# Designing a minibinder against dTTP/UTP pyrophosphatase

The target is a dTTP/UTP pyrophosphatase from the Bacteroidota/Chlorobiota group.

Target sequence: MLKTGLKIYLASKSPRRRKLLKQLGIKFTSLSVDLNEEILDGEHPVATVKRLALHKSDSAVPKIKNGIVITADTIVVLKNEIIGKPENRDDAFNILTKLSGKTHKVYTGFVVRNLATKKKITGYEKTDVTFRKLLPDEIRDYIKTGSPMDKAGAYGIQDDFGAVFVKKIDGCYYNVVGLPLQKVYKALLEIL

Starting binder: MKNRYSNGFTREELREFMAYTRRFIALVERKARRKGGYTPSIRAQLAYLHAEYALLEEALAAA

Computed backbone of the complex, before any changes:
Amino acid sequence: MLKTGLKIYLASKSPRRRKLLKQLGIKFTSLSVDLNEEILDGEHPVATVKRLALHKSDSAVPKIKNGIVITADTIVVLKNEIIGKPENRDDAFNILTKLSGKTHKVYTGFVVRNLATKKKITGYEKTDVTFRKLLPDEIRDYIKTGSPMDKAGAYGIQDDFGAVFVKKIDGCYYNVVGLPLQKVYKALLEIL
Amino acid sequence: MKNRYSNGFTREELREFMAYTRRFIALVERKARRKGGYTPSIRAQLAYLHAEYALLEEALAAA
Repeated sequence: MLKTGLKIYLASKSPRRRKLLKQLGIKFTSLSVDLNEEILDGEHPVATVKRLALHKSDSAVPKIKNGIVITADTIVVLKNEIIGKPENRDDAFNILTKLSGKTHKVYTGFVVRNLATKKKITGYEKTDVTFRKLLPDEIRDYIKTGSPMDKAGAYGIQDDFGAVFVKKIDGCYYNVVGLPLQKVYKALLEIL
Repeated sequence: MKNRYSNGFTREELREFMAYTRRFIALVERKARRKGGYTPSIRAQLAYLHAEYALLEEALAAA
């Protein structure tokens, strides 16, 4: 179990990341960072998520006197296409139809920063997620719940009906939810 | 004029990024051929991608 006298901050709007970090049994404070998340043509997913997590980290630092800051950014990639949050219900249908019967990749970049020592650790996780073939009616029923609309790839797997679409996960489950807990925990131990 | 790839990436990662960018360039070129030409927008996109590739080459050489 992590033991420290330093305050820990999660600079994220994601309720899923808050829930995941609570699993570590550590006390932390959430804060929001507003940032324009730009996807750059031809940028590798690892470079993308590390860049975006770092931008969030730099944005969060002025809001904090001292302690440890955690930021993250998650994208879904099918072949060479980054798939974001759906714009509307029709887009959610198109996204889930694209993912149906295929394997996509989930990337999360993260930054753990100790403001007292100025030490910074940047990392990432990649997980392959395979969907079974989906029927149009089950996609429509899922979209009616509204659950897809705040999620990259238009699905969730933690306390989410989207779990029944997933045939196989090769890699970190928590990464698919939004925060690769094992690697983040190792970074927290190292940053102390 | 800072190269955003110059720190925080391993040689293996930079090689993967170069391969990825090259593959993206190939996809854009294939799109142009299917449409029967290189529009000003496609030419600008390719110029941007080639500049990105050059940053990766520079970073790898310095790594």

Every structure and outcome here is a computer prediction rather than a laboratory measurement.

## Trial 1: Phe9Val and Tyr20Leu

The starting binder is the first baseline. Its loop residue Phe9 rests against target Ala47 and Lys50, while Tyr20, in the first helix, covers target Gly42, Glu43, His44 and Pro45.

Predicted affinity falls sharply. The variant has no reliable placement on the target. Leucine may be a poor substitute for a flat ring at position 20, though either mutation could be responsible.

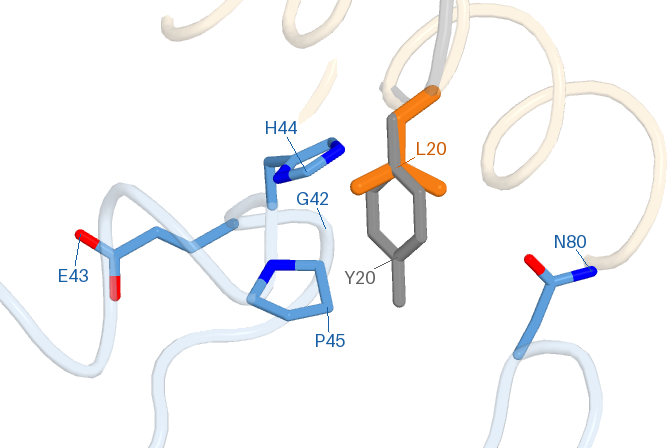
Tyr20Leu, overlaid on the baseline pose near target Gly42 to Pro45, with the old side chain gray, the new one orange and target residues blue. Each close-up shows one of several predicted models, with close polar atoms joined by dashes; the description keeps to bonds found in a majority of the models.

## Trial 2: Phe9Trp and Phe17His

Phe9 again changes, this time with Phe17, a first-helix residue lying against target His44, Val46 and Ala47.

The modelled interaction gets much weaker. Trp9 adds contact with Val46, but His17 keeps only His44, with which it hydrogen bonds. Binder Glu13 also loses its salt bridge to target Lys50. New hydrogen bonds form elsewhere, apparently without making up for the losses.

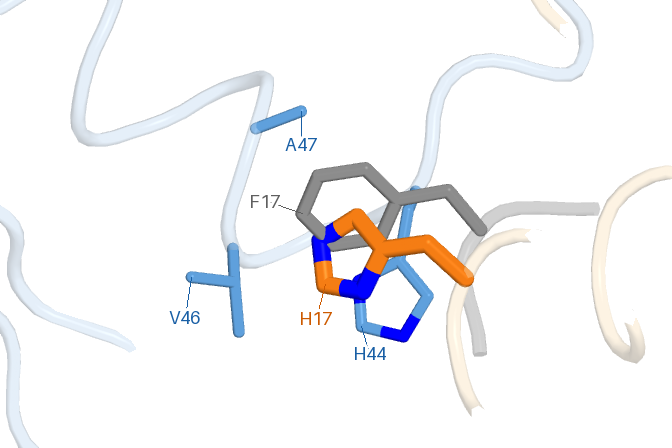
Phe17His beside target His44, Val46 and Ala47.

## Trial 3: Tyr5His and Phe24Trp

Tyr5, in the binder's loop, only grazes target Glu43 and Ala47. Phe24, in the first helix, sits on target Asp41 and Gly42.

The pair is predicted to be strongly deleterious. His5 makes no lasting contact. Trp24 keeps both partners, but binder Tyr48 comes away from Asp41, perhaps because the larger ring crowds the site.

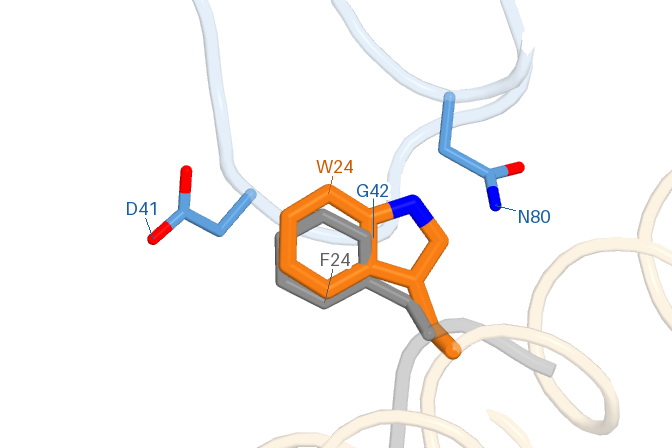
Phe24Trp with target Asp41, Gly42 and Asn80.

## Trial 4: Glu13Pro and Arg23Leu

Both positions are in the binder's first helix. Glu13 forms a salt bridge with target Lys50, whereas Arg23 has no consistent partner.

Predicted affinity drops steeply. The bridge disappears, Leu23 merely brushes target Asn80, and binder Phe24 loses Asp41. Proline is a plausible culprit, since it removes the charge and can distort a helix.

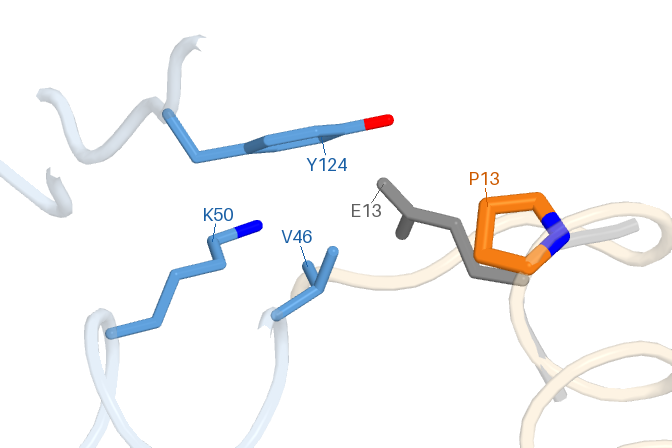
Glu13Pro near target Val46, Lys50 and Tyr124.

## Trial 5: Arg4Thr and Glu13Ala

Binder Arg4, in the loop, pairs with target Glu43 while lying close to the like-charged Arg51. Glu13 pairs with target Lys50.

The modelled interaction becomes far weaker, with no dependable pose. Alanine suits helices, so the loss of the salt bridges is a likelier explanation than helix damage.

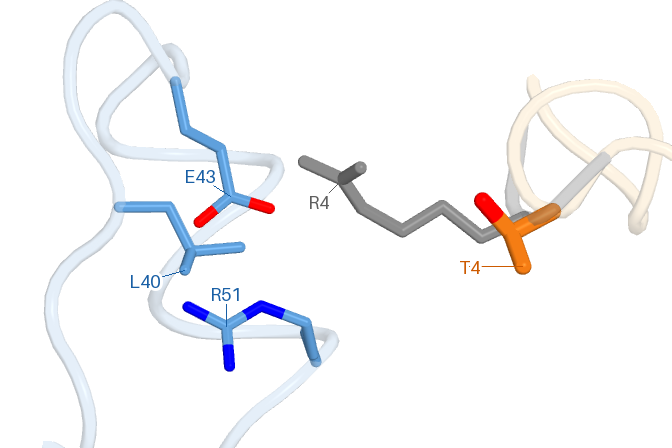
Arg4Thr, overlaid on the baseline pose beside target Leu40, Glu43 and Arg51.

## Trial 6: Gly8Tyr and Leu27Gln

Gly8, in the binder's loop, makes glancing contact with target Lys50. Leu27, in the first helix, leans on target Asn80.

This combination is predicted to be deleterious. Tyr8 reaches target Leu54, while Gln27 nearly lets go of Asn80. The added packing may not repay that loss, or the loop may need glycine's flexibility.

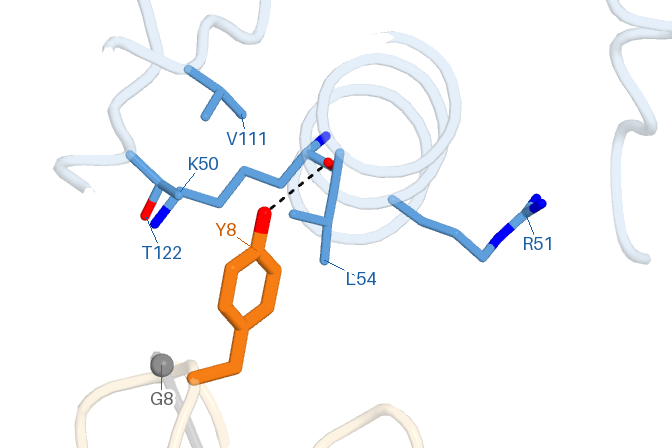
Gly8Tyr near target Lys50, Arg51 and Leu54.

## Trial 7: Tyr20Ile and Tyr48Phe

Binder Tyr20 spans target Gly42 to Pro45, and Tyr48, in the second helix, rests on target Asp41.

Predicted affinity falls a long way, and the binder finds no convincing position. As in trial 1, a branched aliphatic side chain may fail to replace the ring at position 20, although the missing hydroxyl at 48 could also matter.

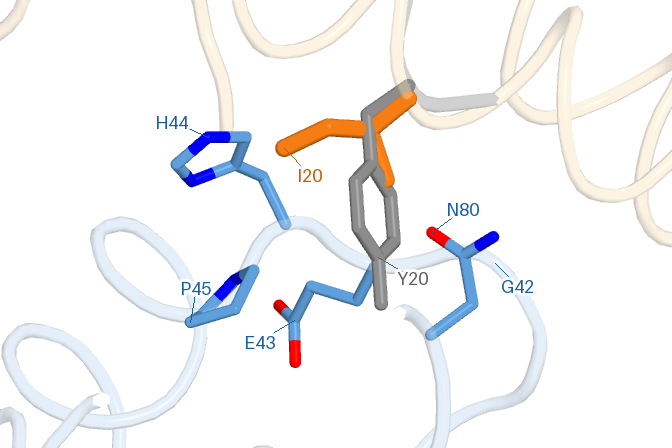
Tyr20Ile, overlaid on the baseline pose near target Gly42 to Pro45.

## Trial 8: Phe24Trp and Leu27Tyr

These first-helix mutations enlarge Phe24, which covers target Asp41 and Gly42, and Leu27, which touches target Asn80.

The modelled interaction gets weaker. Trp24 retains the old contacts without adding any, and Tyr27 has no stable partner. Extra bulk seems to buy nothing here.

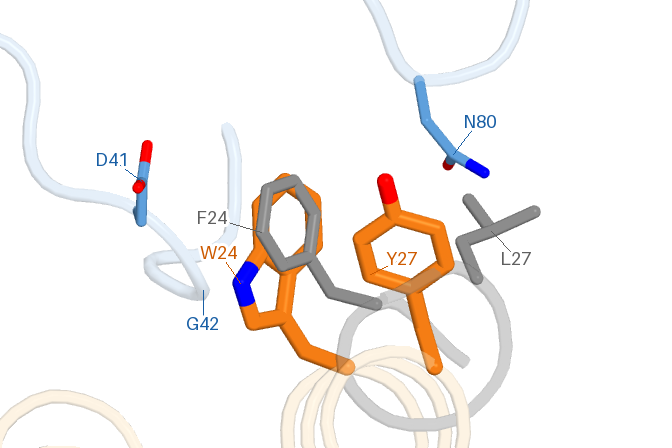
Phe24Trp and Leu27Tyr with target Asp41, Gly42 and Asn80.

## Trial 9: Arg4Gln and Tyr48Phe

The binder gives up the charge that links Arg4 to target Glu43, along with the hydroxyl of Tyr48, which lies against target Asp41.

Predicted affinity falls. The binder adopts a different pose: Gln4 hydrogen bonds with target Lys50 and the Thr122 backbone and engages Tyr124, while Phe48 moves onto Ala47 and Lys50. The original residues may help fix the binder's orientation.

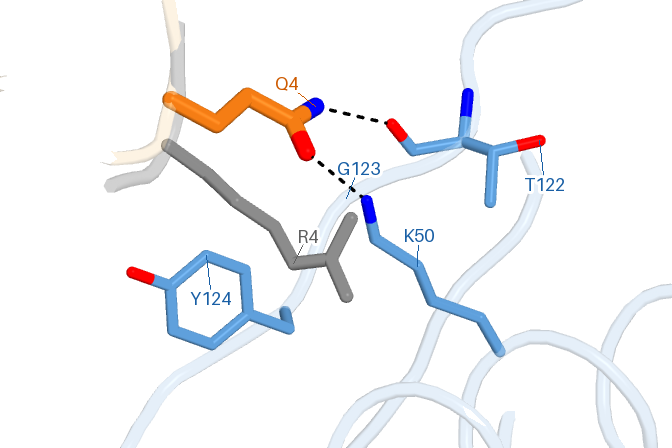
Arg4Gln near target Lys50, Thr122 and Tyr124, with the old binder overlaid on the new pose.

## Trial 10: Tyr5Val and Phe24Leu

Two binder rings become aliphatic: Tyr5, which skims target Glu43 and Ala47, and Phe24, which lies over Asp41 and Gly42.

The change is predicted to be highly deleterious, and no trustworthy pose emerges. Glycine leaves the target's backbone exposed, a surface that a flat ring may cover better than leucine does. Val5 could share the blame.

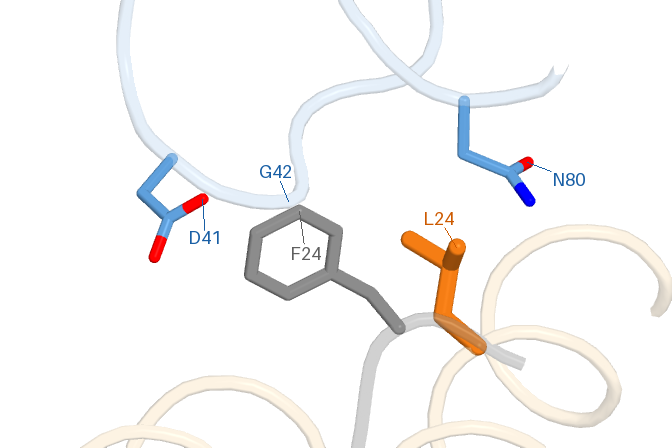
Phe24Leu beside target Asp41, Gly42 and Asn80.

## Trial 11: Phe17Gln and Tyr20His

Binder Phe17 contacts target His44, Val46 and Ala47. One helical turn away, Tyr20 covers Gly42 to Pro45.

The pair is predicted to be neutral, so the baseline stays. Gln17 hydrogen bonds to the backbone of Gly42 and His44, and His20 still covers Gly42 to His44. Binder Glu13 picks up Val46, while Tyr48 loses Asp41. Backbone hydrogen bonds and a retained ring may offset the lost packing.

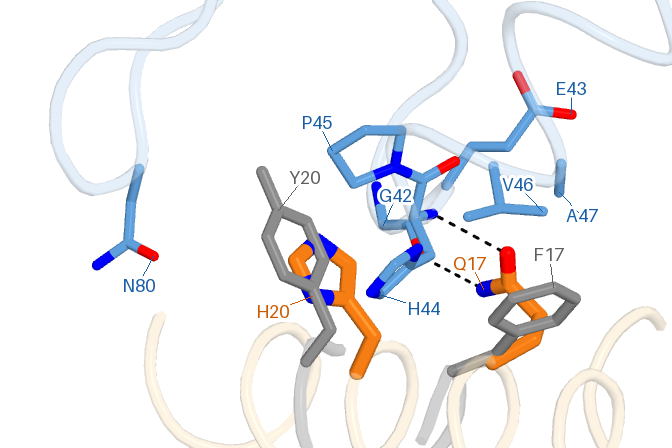
Phe17Gln and Tyr20His along target Gly42 to Ala47.

## Trial 12: Phe17Trp and Tyr48Trp

Tryptophan replaces both binder Phe17, which sits against target His44, Val46 and Ala47, and Tyr48, next to target Asp41.

The modelled interaction weakens greatly, leaving the binder's placement uncertain. One or both sites may lack room for a double ring.

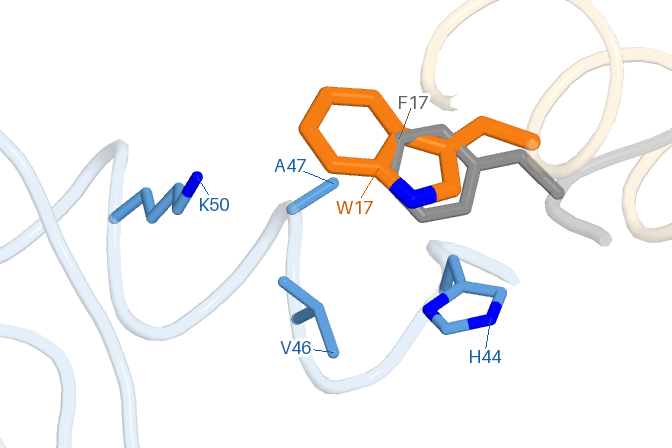
Phe17Trp near target His44, Val46, Ala47 and Lys50.

## Trial 13: Phe9Asn and Phe24Tyr

Binder Phe9 lies on target Ala47 and Lys50, and Phe24 on Asp41 and Gly42.

Predicted affinity rises, and this variant becomes the baseline. Tyr24 keeps its packing and adds a hydrogen bond to Asp41. Asn9 only brushes Lys50, and binder Thr21 loses its hydrogen bond to the Gly42 backbone. A hydroxyl meeting a carboxylate is the likeliest source of the gain, though the mutations are not tested separately. Phe9's packing appears dispensable in this combination.

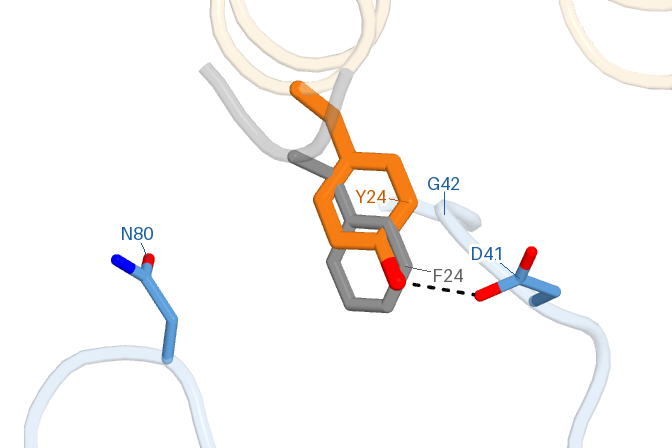
Phe24Tyr with target Asp41, Gly42 and Asn80.

## Trial 14: Phe17His and Gln45Asp

Binder Phe17 rests on target His44, Val46 and Ala47. Gln45, in the second helix, hydrogen bonds with target Asp41.

The modelled interaction gets far weaker, and no reliable pose remains. Asp45 would put a negative charge beside Asp41, probably repelling it. His17 also featured in a large predicted loss in trial 2, so both may contribute.

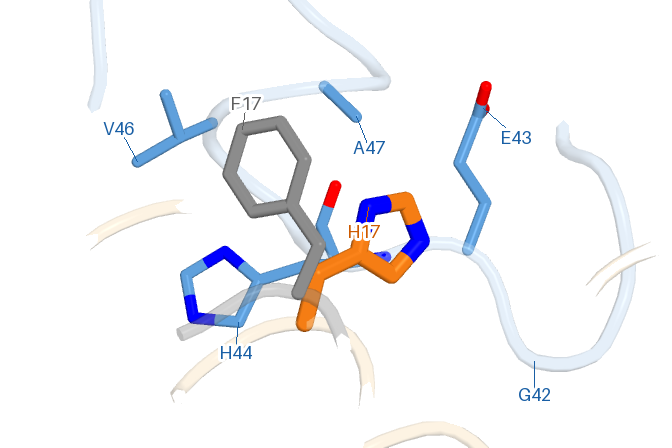
Phe17His near target His44, Val46 and Ala47.

## Trial 15: Asn7Glu and Glu52Gly

Neither Asn7, in the binder's loop, nor Glu52, in its second helix, has a consistent target contact.

These mutations are predicted to be beneficial, and both join the baseline. Glu7 forms a salt bridge with Lys120 on a target strand. Binder Tyr5 now settles against Glu43 and Ala47 and hydrogen bonds with Glu43. The new bridge may anchor the loop. Gly52 stays out of contact, and its contribution is unclear.

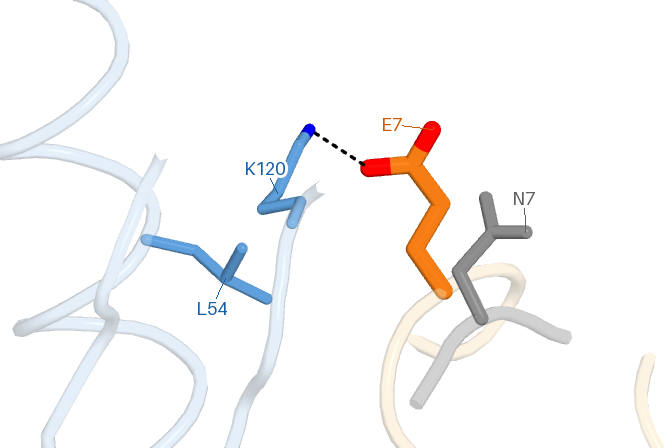
Asn7Glu beside target Leu54 and Lys120.

## Trial 16: Glu7Asp and Tyr20Lys

Binder Glu7 bridges to target Lys120, while Tyr20 lies across Gly42 to Pro45.

Predicted affinity plunges, and the variant has no credible pose. Aspartate keeps the charge but may be too short to reach Lys120. Lysine, like leucine and isoleucine before it, offers no ring at position 20.

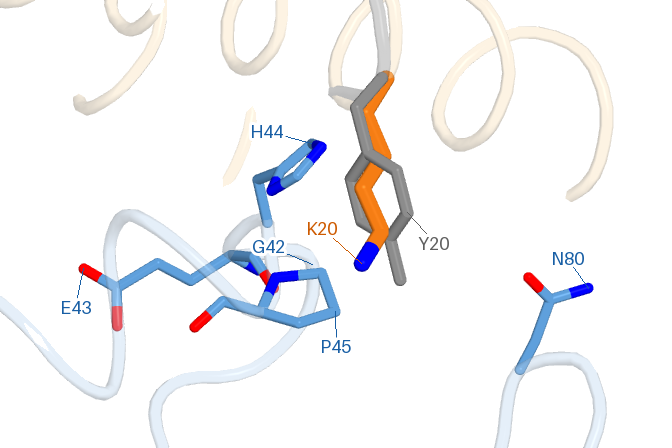
Tyr20Lys, overlaid on the baseline pose near target Gly42 to Pro45.

## Trial 17: Thr21Ser and Gln45Arg

In the current baseline, Thr21 in the first helix again hydrogen bonds to the backbone of target Gly42. Binder Gln45 hydrogen bonds with target Asp41.

The modelled interaction gets stronger, and both mutations are kept. Arg45 forms a salt bridge with Asp41, which probably outweighs Ser21's lack of steady contact and binder Tyr20's loss of Gly42. Charge complementarity would also fit the opposite result with Asp45.

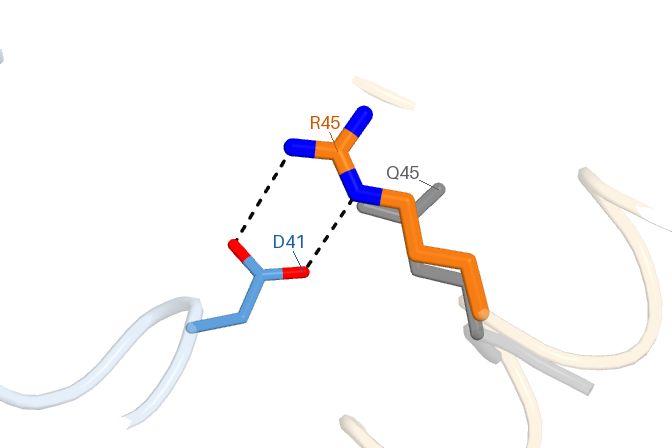
Gln45Arg beside target Asp41.

## The final design

The best design carries Asn7Glu, Phe9Asn, Thr21Ser, Phe24Tyr, Gln45Arg and Glu52Gly. Its predicted affinity is far above that of the starting binder, and its interface is modelled with confidence.

Final binder: MKNRYSEGNTREELREFMAYSRRYIALVERKARRKGGYTPSIRARLAYLHAGYALLEEALAAA

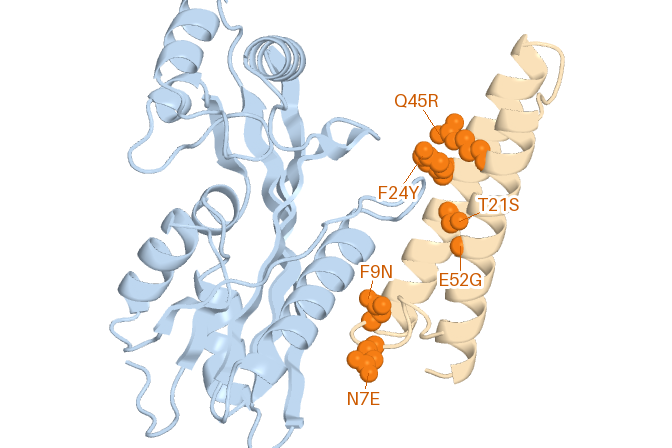
The final complex, with the target pale blue, the binder pale orange and side chains that differ from the start as orange spheres.

## What this target wants from a binder

Because the mutations come in pairs, preferences at single positions are inferences.

The predictions favor surrounding target Asp41 with a hydrogen-bonding ring at binder position 24 and a positive side chain at 45, as Tyr24 and Arg45 provide, with Tyr48 and Leu49 packed alongside. Along target Glu43 to Ala47, they favor moderately sized rings, Phe17 and Tyr20, although glutamine and histidine together do about as well.

They also favor matching the target's other charges: binder Arg4 against Glu43, Glu13 against Lys50, and Glu7 against Lys120. In the binder's loop, Tyr5 packs and hydrogen bonds with Glu43, and the Gly8 backbone hydrogen bonds with Lys50. Positions 9 and 21 can do without their original contacts.

The modelled results argue against removing those salt bridges, shortening Glu7, placing an acid at 45, or losing the ring at 20 or 24. They likewise disfavor histidine at 17, proline at 13, and tryptophan at 9, 17, 24 or 48. Overall, the predictions reward well-placed charges and hydrogen bonds more than added bulk.